Researcher: The target is an aspartyl protease from Bacteroidales, possibly just one domain of it: MKKYKILALISVLLLLSSCQSKKSEYDPYAIPNTPAKPKVSKSSFEISFKKTEGNLKTVHIKLNGTNGYDAIFDTGCSGMLISSLELIDLLKSKTLTQDDYLGETVSSIADGTVIKNDVYNIREITITDKNGQSHTLRDIKATVVDNPGAEILIGSSVIDNLAKKSYTVDLEKKVIRFQ

The starting design is a 68-residue minibinder: QEFSAEERKFIFRVLRELAKSGNKEFFEIAQDLAQEWEKVPNDPKLSKEDLLKKFAEEEKALEEWAKQ

Predicted structure:
Amino acid sequence: MKKYKILALISVLLLLSSCQSKKSEYDPYAIPNTPAKPKVSKSSFEISFKKTEGNLKTVHIKLNGTNGYDAIFDTGCSGMLISSLELIDLLKSKTLTQDDYLGETVSSIADGTVIKNDVYNIREITITDKNGQSHTLRDIKATVVDNPGAEILIGSSVIDNLAKKSYTVDLEKKVIRFQ
Amino acid sequence: QEFSAEERKFIFRVLRELAKSGNKEFFEIAQDLAQEWEKVPNDPKLSKEDLLKKFAEEEKALEEWAKQ
């Protein structure tokens, strides 16, 4: 019963919102390496990781103080990627505001297909180390991938804010040591 | 009453458009609609693992894009 009322209301709201759409391209040439006020430990710390079946390393993170997620630690990616499901979780938790929407990126893949993705500011990313201490990064720009099955990628802009000098991947202990 | 896959894609599109509108009231409506998602019989048991089965090939393409 309520399903059709919800769909009808949504359709009306979509028509109204499209007249006021703020469609701006996020400028990739001004892409911030996420200028943070990093509130991270000054001393070294270790974060546990798990290996996936593809030999990728995952670490556990929280976004805006919400539920935790396993994110791929990927130095081959410059920024951060989240899926539409993470965006929905953030909307549900009401931890985003309209000012957190930053615009769209535009890119093309090898076959020439143009891809557009929304960019949101994630106010807090929290990682808990092996000793239970939390490390929080603030104001990280995340690109939203429309595929709900997409994995969360944390790339160099996030990692560089977490490491002041260096980081070491210890394959035997399965930790990433930040210094 | 369960939403179909096409109805969910439409709702995702609506939520995204409301959130992008630049209007604070529309953004708040997007947040409320996201909360109402759980009230439908087809609860978001859509864990990341469950959805990866449905979109695995797109995941590979996105990983390649993410390296740019």

Modeller: Every structure and effect here is computed rather than measured, with each outcome resting on how a prediction rates the interface.

Researcher: What is the expected affinity change for the binder with F26→H and L51→D?

Modeller: None to speak of, so the start remains the working design. F26, in helix 2, rests against target L16 and S17, while histidine only grazes L16. Position 51, in helix 3, has no steady contact either way. The pose shifts, trading some contacts for others, including a new salt bridge from binder K39 to target D89.

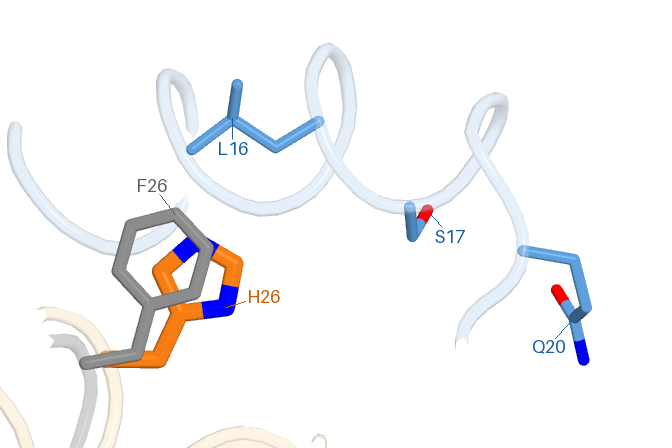
F26→H near target L16, S17 and Q20, with the old side chain gray, the new one orange and target residues blue. Here and below, any dashes link polar atoms that lie close in one sampled model; the text follows the consensus of the predictions, so the two can differ.

Researcher: Do F26→Y and L62→A reduce the binder's affinity?

Modeller: Yes, predicted affinity decreases, and no reliable pose emerges. Tyrosine adds a hydroxyl to the ring that meets target L16 and S17. L62, in helix 3, has no steady target contact, but shrinking it might loosen the binder's own packing. Either could be responsible.

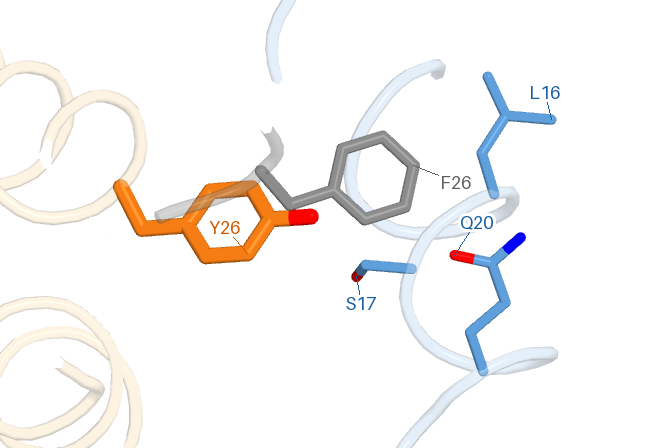
F26→Y, overlaid on the earlier pose, near target L16, S17 and Q20.

Researcher: How do K20→M and N23→T change binding?

Modeller: They erode predicted binding, leaving the placement uncertain. K20, in helix 1, lies against target Y101, forms salt bridges with E104 and D118, and shares a backbone hydrogen bond with target K22. Methionine cannot make those salt bridges. However, loop residue N23, which skims target Q98, changes too, so the cause is unresolved.

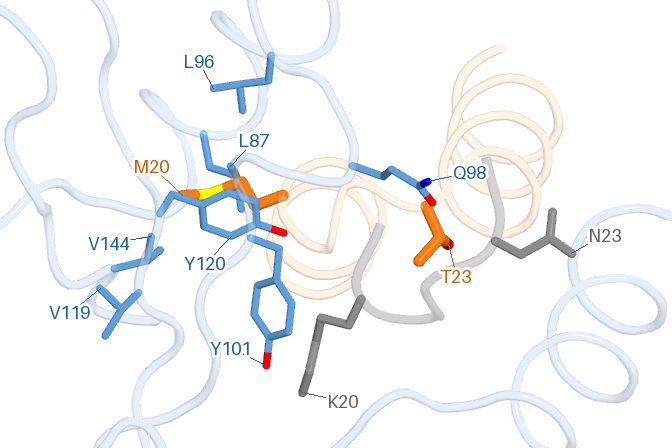
K20→M and N23→T, overlaid on the earlier pose, near target Q98, Y101 and Y120.

Researcher: Is the variant with F26→L and F27→W worth synthesizing for tighter binding?

Modeller: No, it is predicted to bind worse, with no convincing pose. F27, in helix 2, nestles among target L91, L96, T97 and Q98, where tryptophan may be too bulky. Leucine also replaces the ring beside target L16 and S17.

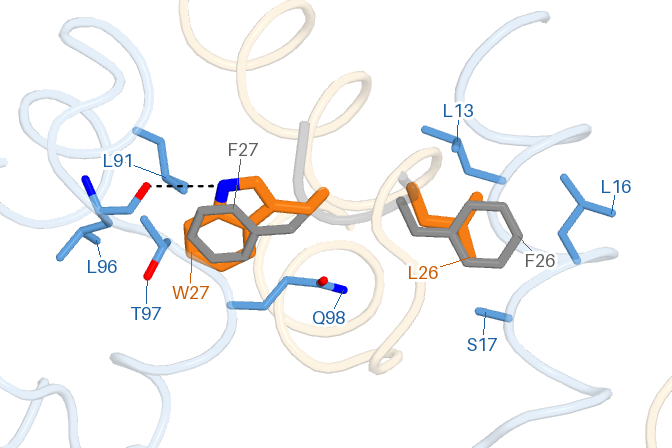
F26→L and F27→W with target L16, S17, L91 and L96 to Q98.

Researcher: Is the variant with L15→R and L62→Y a stronger binder?

Modeller: No, it is modelled as weaker and finds no dependable position. L15, in helix 1, presses on target I88, a hydrophobic contact poorly suited to charged arginine. Tyrosine at 62 could also disturb the binder's fold.

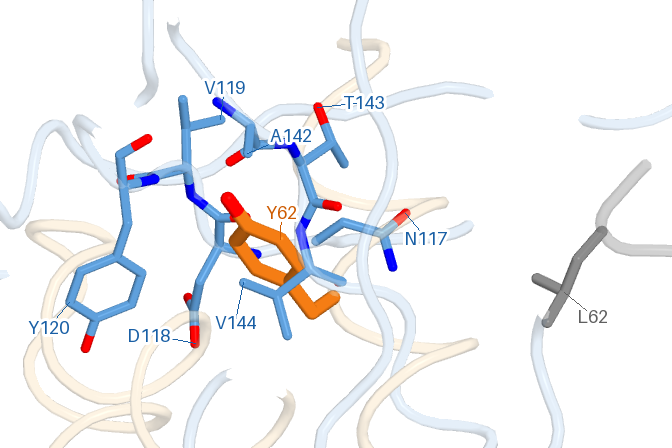
L62→Y, overlaid on the earlier pose, near target D118, V119 and Y120.

Researcher: Where does the variant with E2→I and S21→N land relative to the working design?

Modeller: Below it in the predictions, without a trustworthy pose. Both are loop residues with hydrogen bonds involving backbone, E2 to target K3 and S21 to target K22. Such bonds can often survive a side-chain swap, so the contacts do not clearly explain the drop.

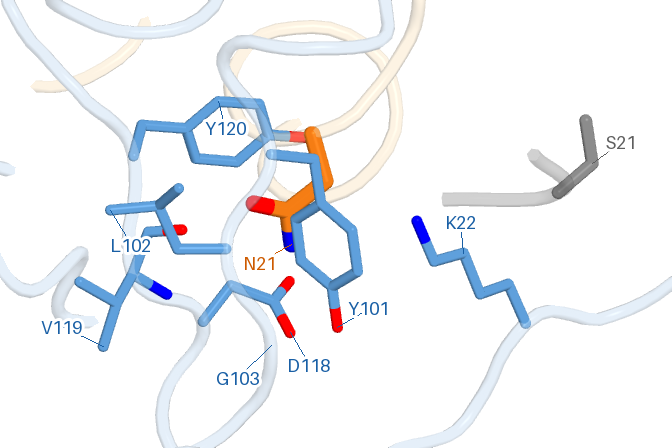
S21→N, overlaid on the earlier pose, near target K22, Y101 and D118.

Researcher: What affinity change is expected from F3→V and L52→Q?

Modeller: Essentially none, and the working design stays. Loop residue F3 leans on target K3, a contact the shorter valine loses. Position 52, in helix 3, has no steady partner before or after. The pose moves, and binder E7 loses its salt bridge to target K3 and binder F12 its contact with target L85. These contacts appear dispensable.

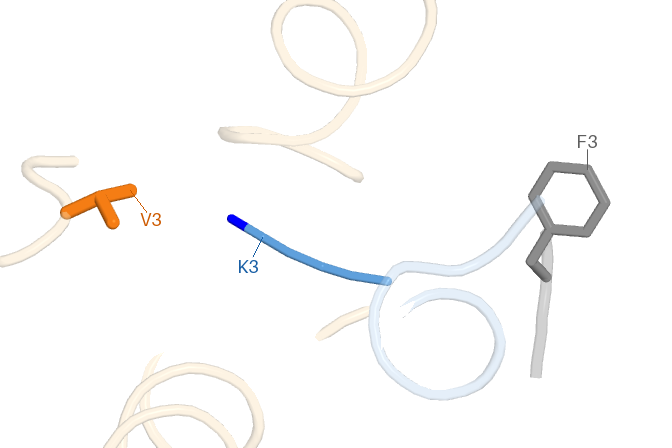
F3→V near target K3, with the old binder overlaid on the new pose.

Researcher: Do E36→L and E58→Q reduce affinity?

Modeller: No, predicted affinity increases greatly, and this becomes the working design. Neither position 36 in helix 2 nor 58 in helix 3 has a steady target contact, before or after. The pose shifts so that binder W37 meets target I88, while binder F3 and E7 release target K3 and binder V14 releases target I10. Removing two negative charges may alter how the helices settle, but that is inference, and neither substitution can be credited alone.

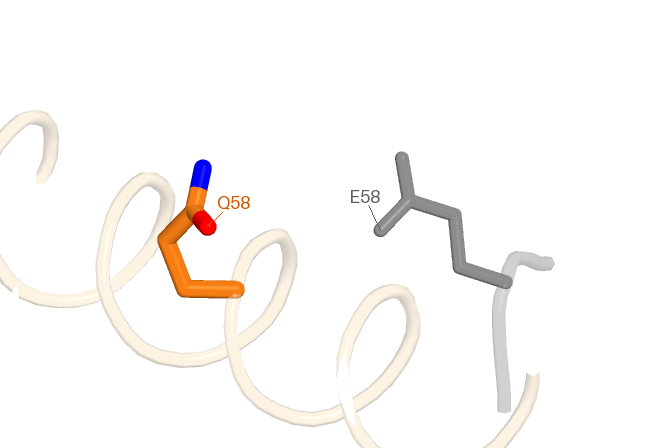
E58→Q, with the old binder overlaid on the new pose and no target residue close enough to draw.

Researcher: What do F12→V, L15→W and G22→T do to binding?

Modeller: They erode predicted binding severely, and no clear pose remains. In helix 1, F12 covers target L85 and I88, and L15 also touches I88. Tryptophan may crowd that surface as valine withdraws from it. G22, just brushing target Q98, sits in a loop that may need glycine's flexibility.

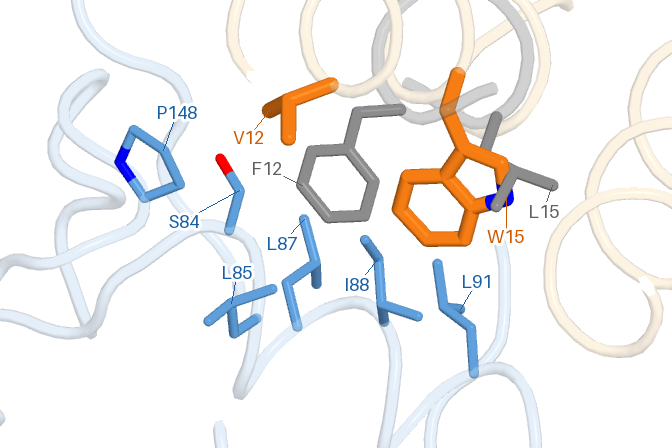
F12→V and L15→W with target L85, I88 and L91.

Researcher: For tighter binding, is the variant with F27→L and Q31→N worth making?

Modeller: No, it is expected to bind far worse, and its pose is unreliable. Leucine offers less surface than F27 to target L91 and L96 to Q98. Q31, one turn along helix 2, lies against target L91 and K94, and asparagine is a carbon shorter. Together they probably underfill this patch.

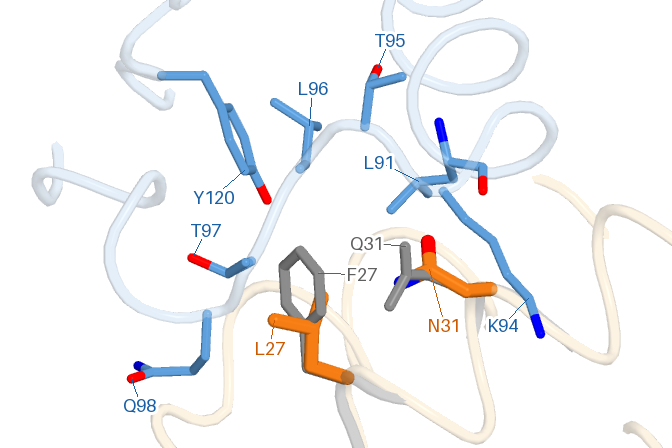
F27→L and Q31→N, overlaid on the earlier pose, near target L91, K94 and L96 to Q98.

Researcher: Do A19→L and D32→P make a stronger binder?

Modeller: No, a much weaker one by prediction. A19, in helix 1, only grazes target L91, Y101 and Y120, whereas leucine packs against L87 and L91. Binder W37 also gains target K92. But proline removes the salt bridge from D32 to target K94, and binder Q31 loses K94 too. Proline lacks the backbone NH that a helix needs, so distortion of helix 2 is plausible, though leucine is not cleared.

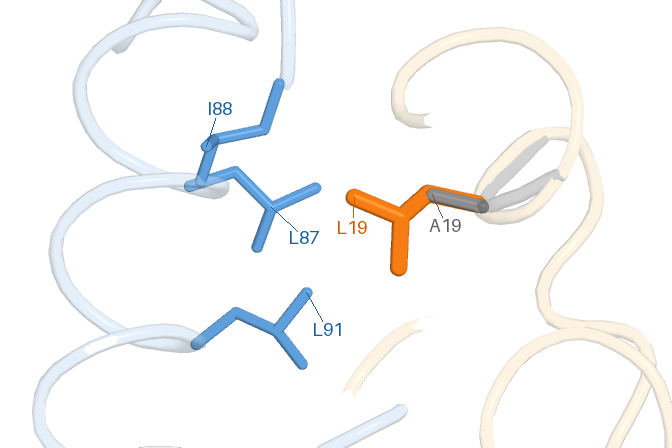
A19→L near target L87, I88 and L91, with the old binder overlaid on the new pose.

Researcher: Where do G22→A and Q31→F put the design?

Modeller: Far below the working design in predicted binding, with no settled pose. Phenylalanine puts a rigid ring where slender, polar Q31 fits against target L91 and K94. Alanine may also restrict the binder loop beside target Q98.

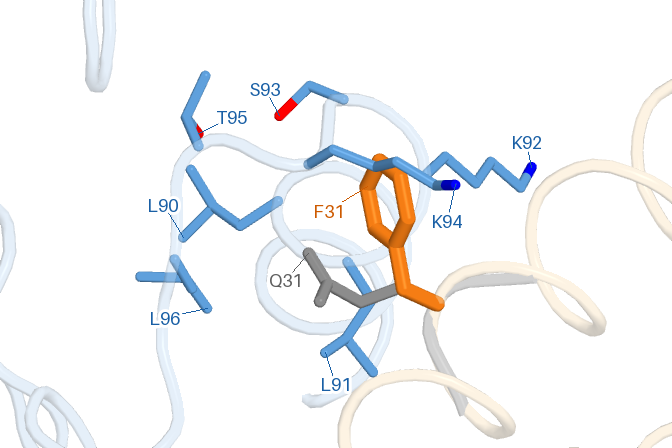
Q31→F, overlaid on the earlier pose, near target L91, K94 and L96.

Researcher: What is the expected affinity change with A19→R, F27→Y and Q31→R?

Modeller: A large decrease, with the placement in doubt. All three positions border target L91. Two arginines bring bulk and charge to that leucine, one of them near the positive target K94, and tyrosine adds a hydroxyl where F27 fits. Any of these could be unfavorable.

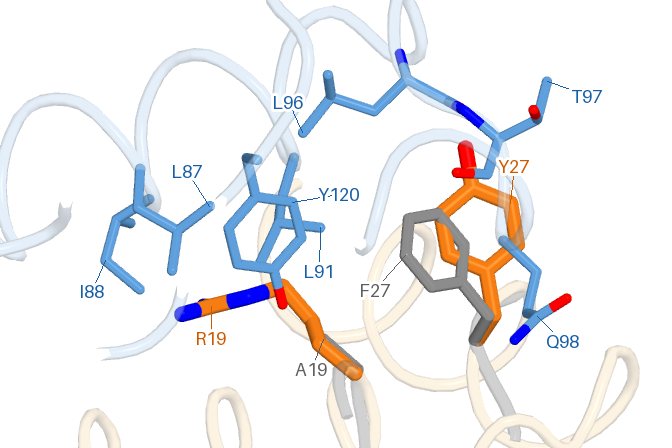
F27→Y and A19→R, overlaid on the earlier pose, near target L91, L96 and Y120.

Researcher: Do F12→A, R16→M and K20→G lower affinity?

Modeller: No, modelled affinity increases, and all three helix 1 substitutions join the working design. Alanine gives up target L85 and only brushes I88. R16 loses its salt bridges to target D118 and D146, and methionine rests on S84 instead. K20 loses its bridges to target E104 and D118, but the glycine backbone hydrogen bonds to Y101 and Y120.

Elsewhere, the binder's A19 backbone bonds to target Y120, K24 settles on target Q98, and Q31 bonds to the backbone of target L96. Smaller side chains may allow a closer fit that outweighs the lost charge pairs, although no single substitution is isolated.

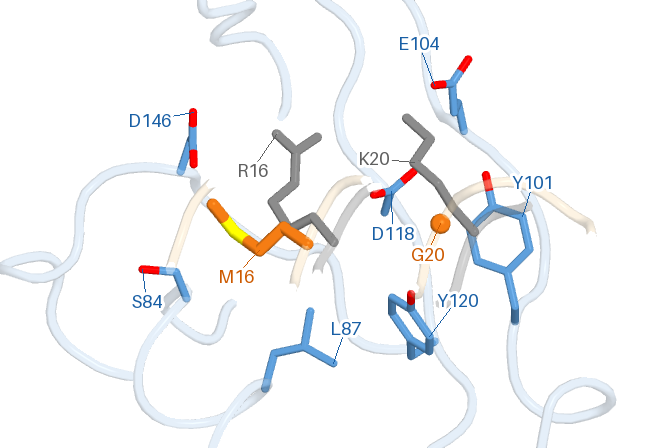
K20→G and R16→M with target S84, Y101, D118, Y120 and D146.

Researcher: How is binding affected by K24→R, F27→S and Q31→M?

Modeller: It erodes sharply in the prediction, and no credible pose forms. Serine strips away the ring against target L91 and L96, and methionine cannot donate Q31's hydrogen bond to the L96 backbone. Arginine at 24, at the start of helix 2 beside target Q98, looks milder, but is not tested alone.

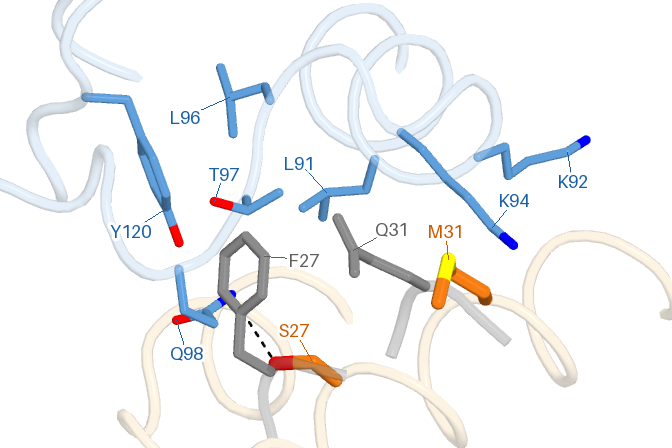
F27→S and Q31→M with target L91, K94 and L96 to Q98.

Researcher: Is the variant with F27→H and Q31→D worth synthesizing?

Modeller: No, its computed binding is far worse and its pose uncertain. Histidine keeps a ring, but a smaller, more polar one against the target leucines. Aspartate is shorter than glutamine and lacks the amide that bonds to target L96. Any attraction to target K94 apparently fails to compensate.

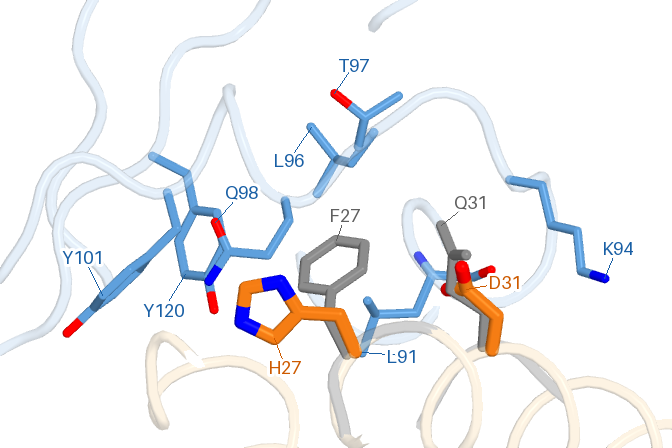
F27→H and Q31→D, overlaid on the earlier pose, near target L91, K94 and L96 to Q98.

Researcher: Is the variant with E2→D, K9→R and E38→D a stronger binder?

Modeller: No, it is predicted to bind about as well, so the working design stays. All three preserve charge. Loop position 2 and helix 1 position 9 have no steady target contact either way. At 38, in helix 2, aspartate keeps the packing on target K92 and adds a salt bridge to it, with no evident overall gain.

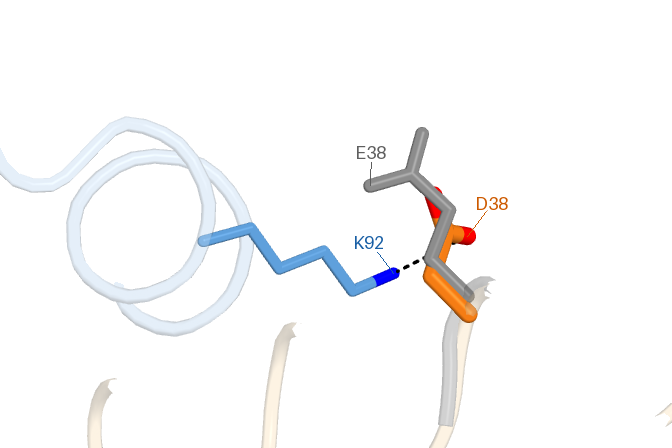
E38→D beside target K92.

Researcher: Which design is best overall?

Modeller: The one carrying E36→L and E58→Q from step 8, plus F12→A, R16→M and K20→G from step 14. It has a confidently modelled interface and is predicted to bind far better than the start: QEFSAEERKFIARVLMELAGSGNKEFFEIAQDLAQLWEKVPNDPKLSKEDLLKKFAEQEKALEEWAKQ

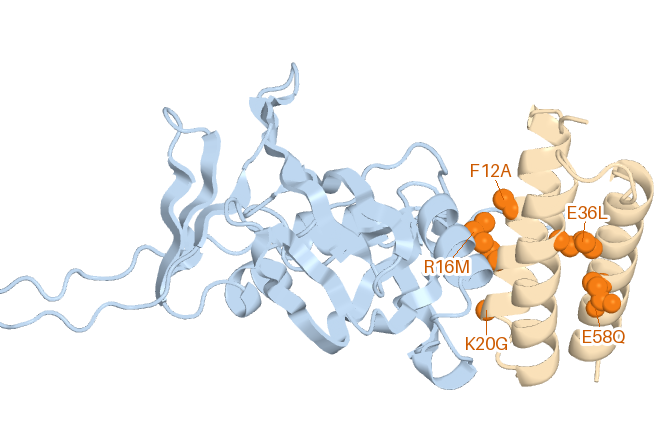
The final complex, with the target pale blue, the binder pale orange and side chains that differ from the start as orange spheres.

Researcher: What does this target want from a binder?

Modeller: The predictions favor two helices covering the target surface from S84 to Q98. Binder F27 supplies a nonpolar ring against target L91 and L96 to Q98, while Q31 supplies an amide that reaches the L96 backbone. Every variant altering either fares worse, though always with other substitutions present.

Hydrophobic binder residues L15 and W37 cover target I88, and M16 meets target S84. Small residues at binder 19 and 20 suit backbone hydrogen bonds to target Y101 and Y120. Along helix 2, K24 meets target Q98, an acid at 32 pairs with target K94, and A34, Q35 and an acid at 38 surround target K92.

The predictions argue against proline within helix 2 and, more tentatively, against bulk or charge at binder 15 and 19 or replacing G22. Contacts with target K3 and salt bridges to target E104, D118 and D146 appear expendable. Positions without target contacts still deserve attention, since uncharged residues at binder 36 and 58 together bring the largest predicted gain.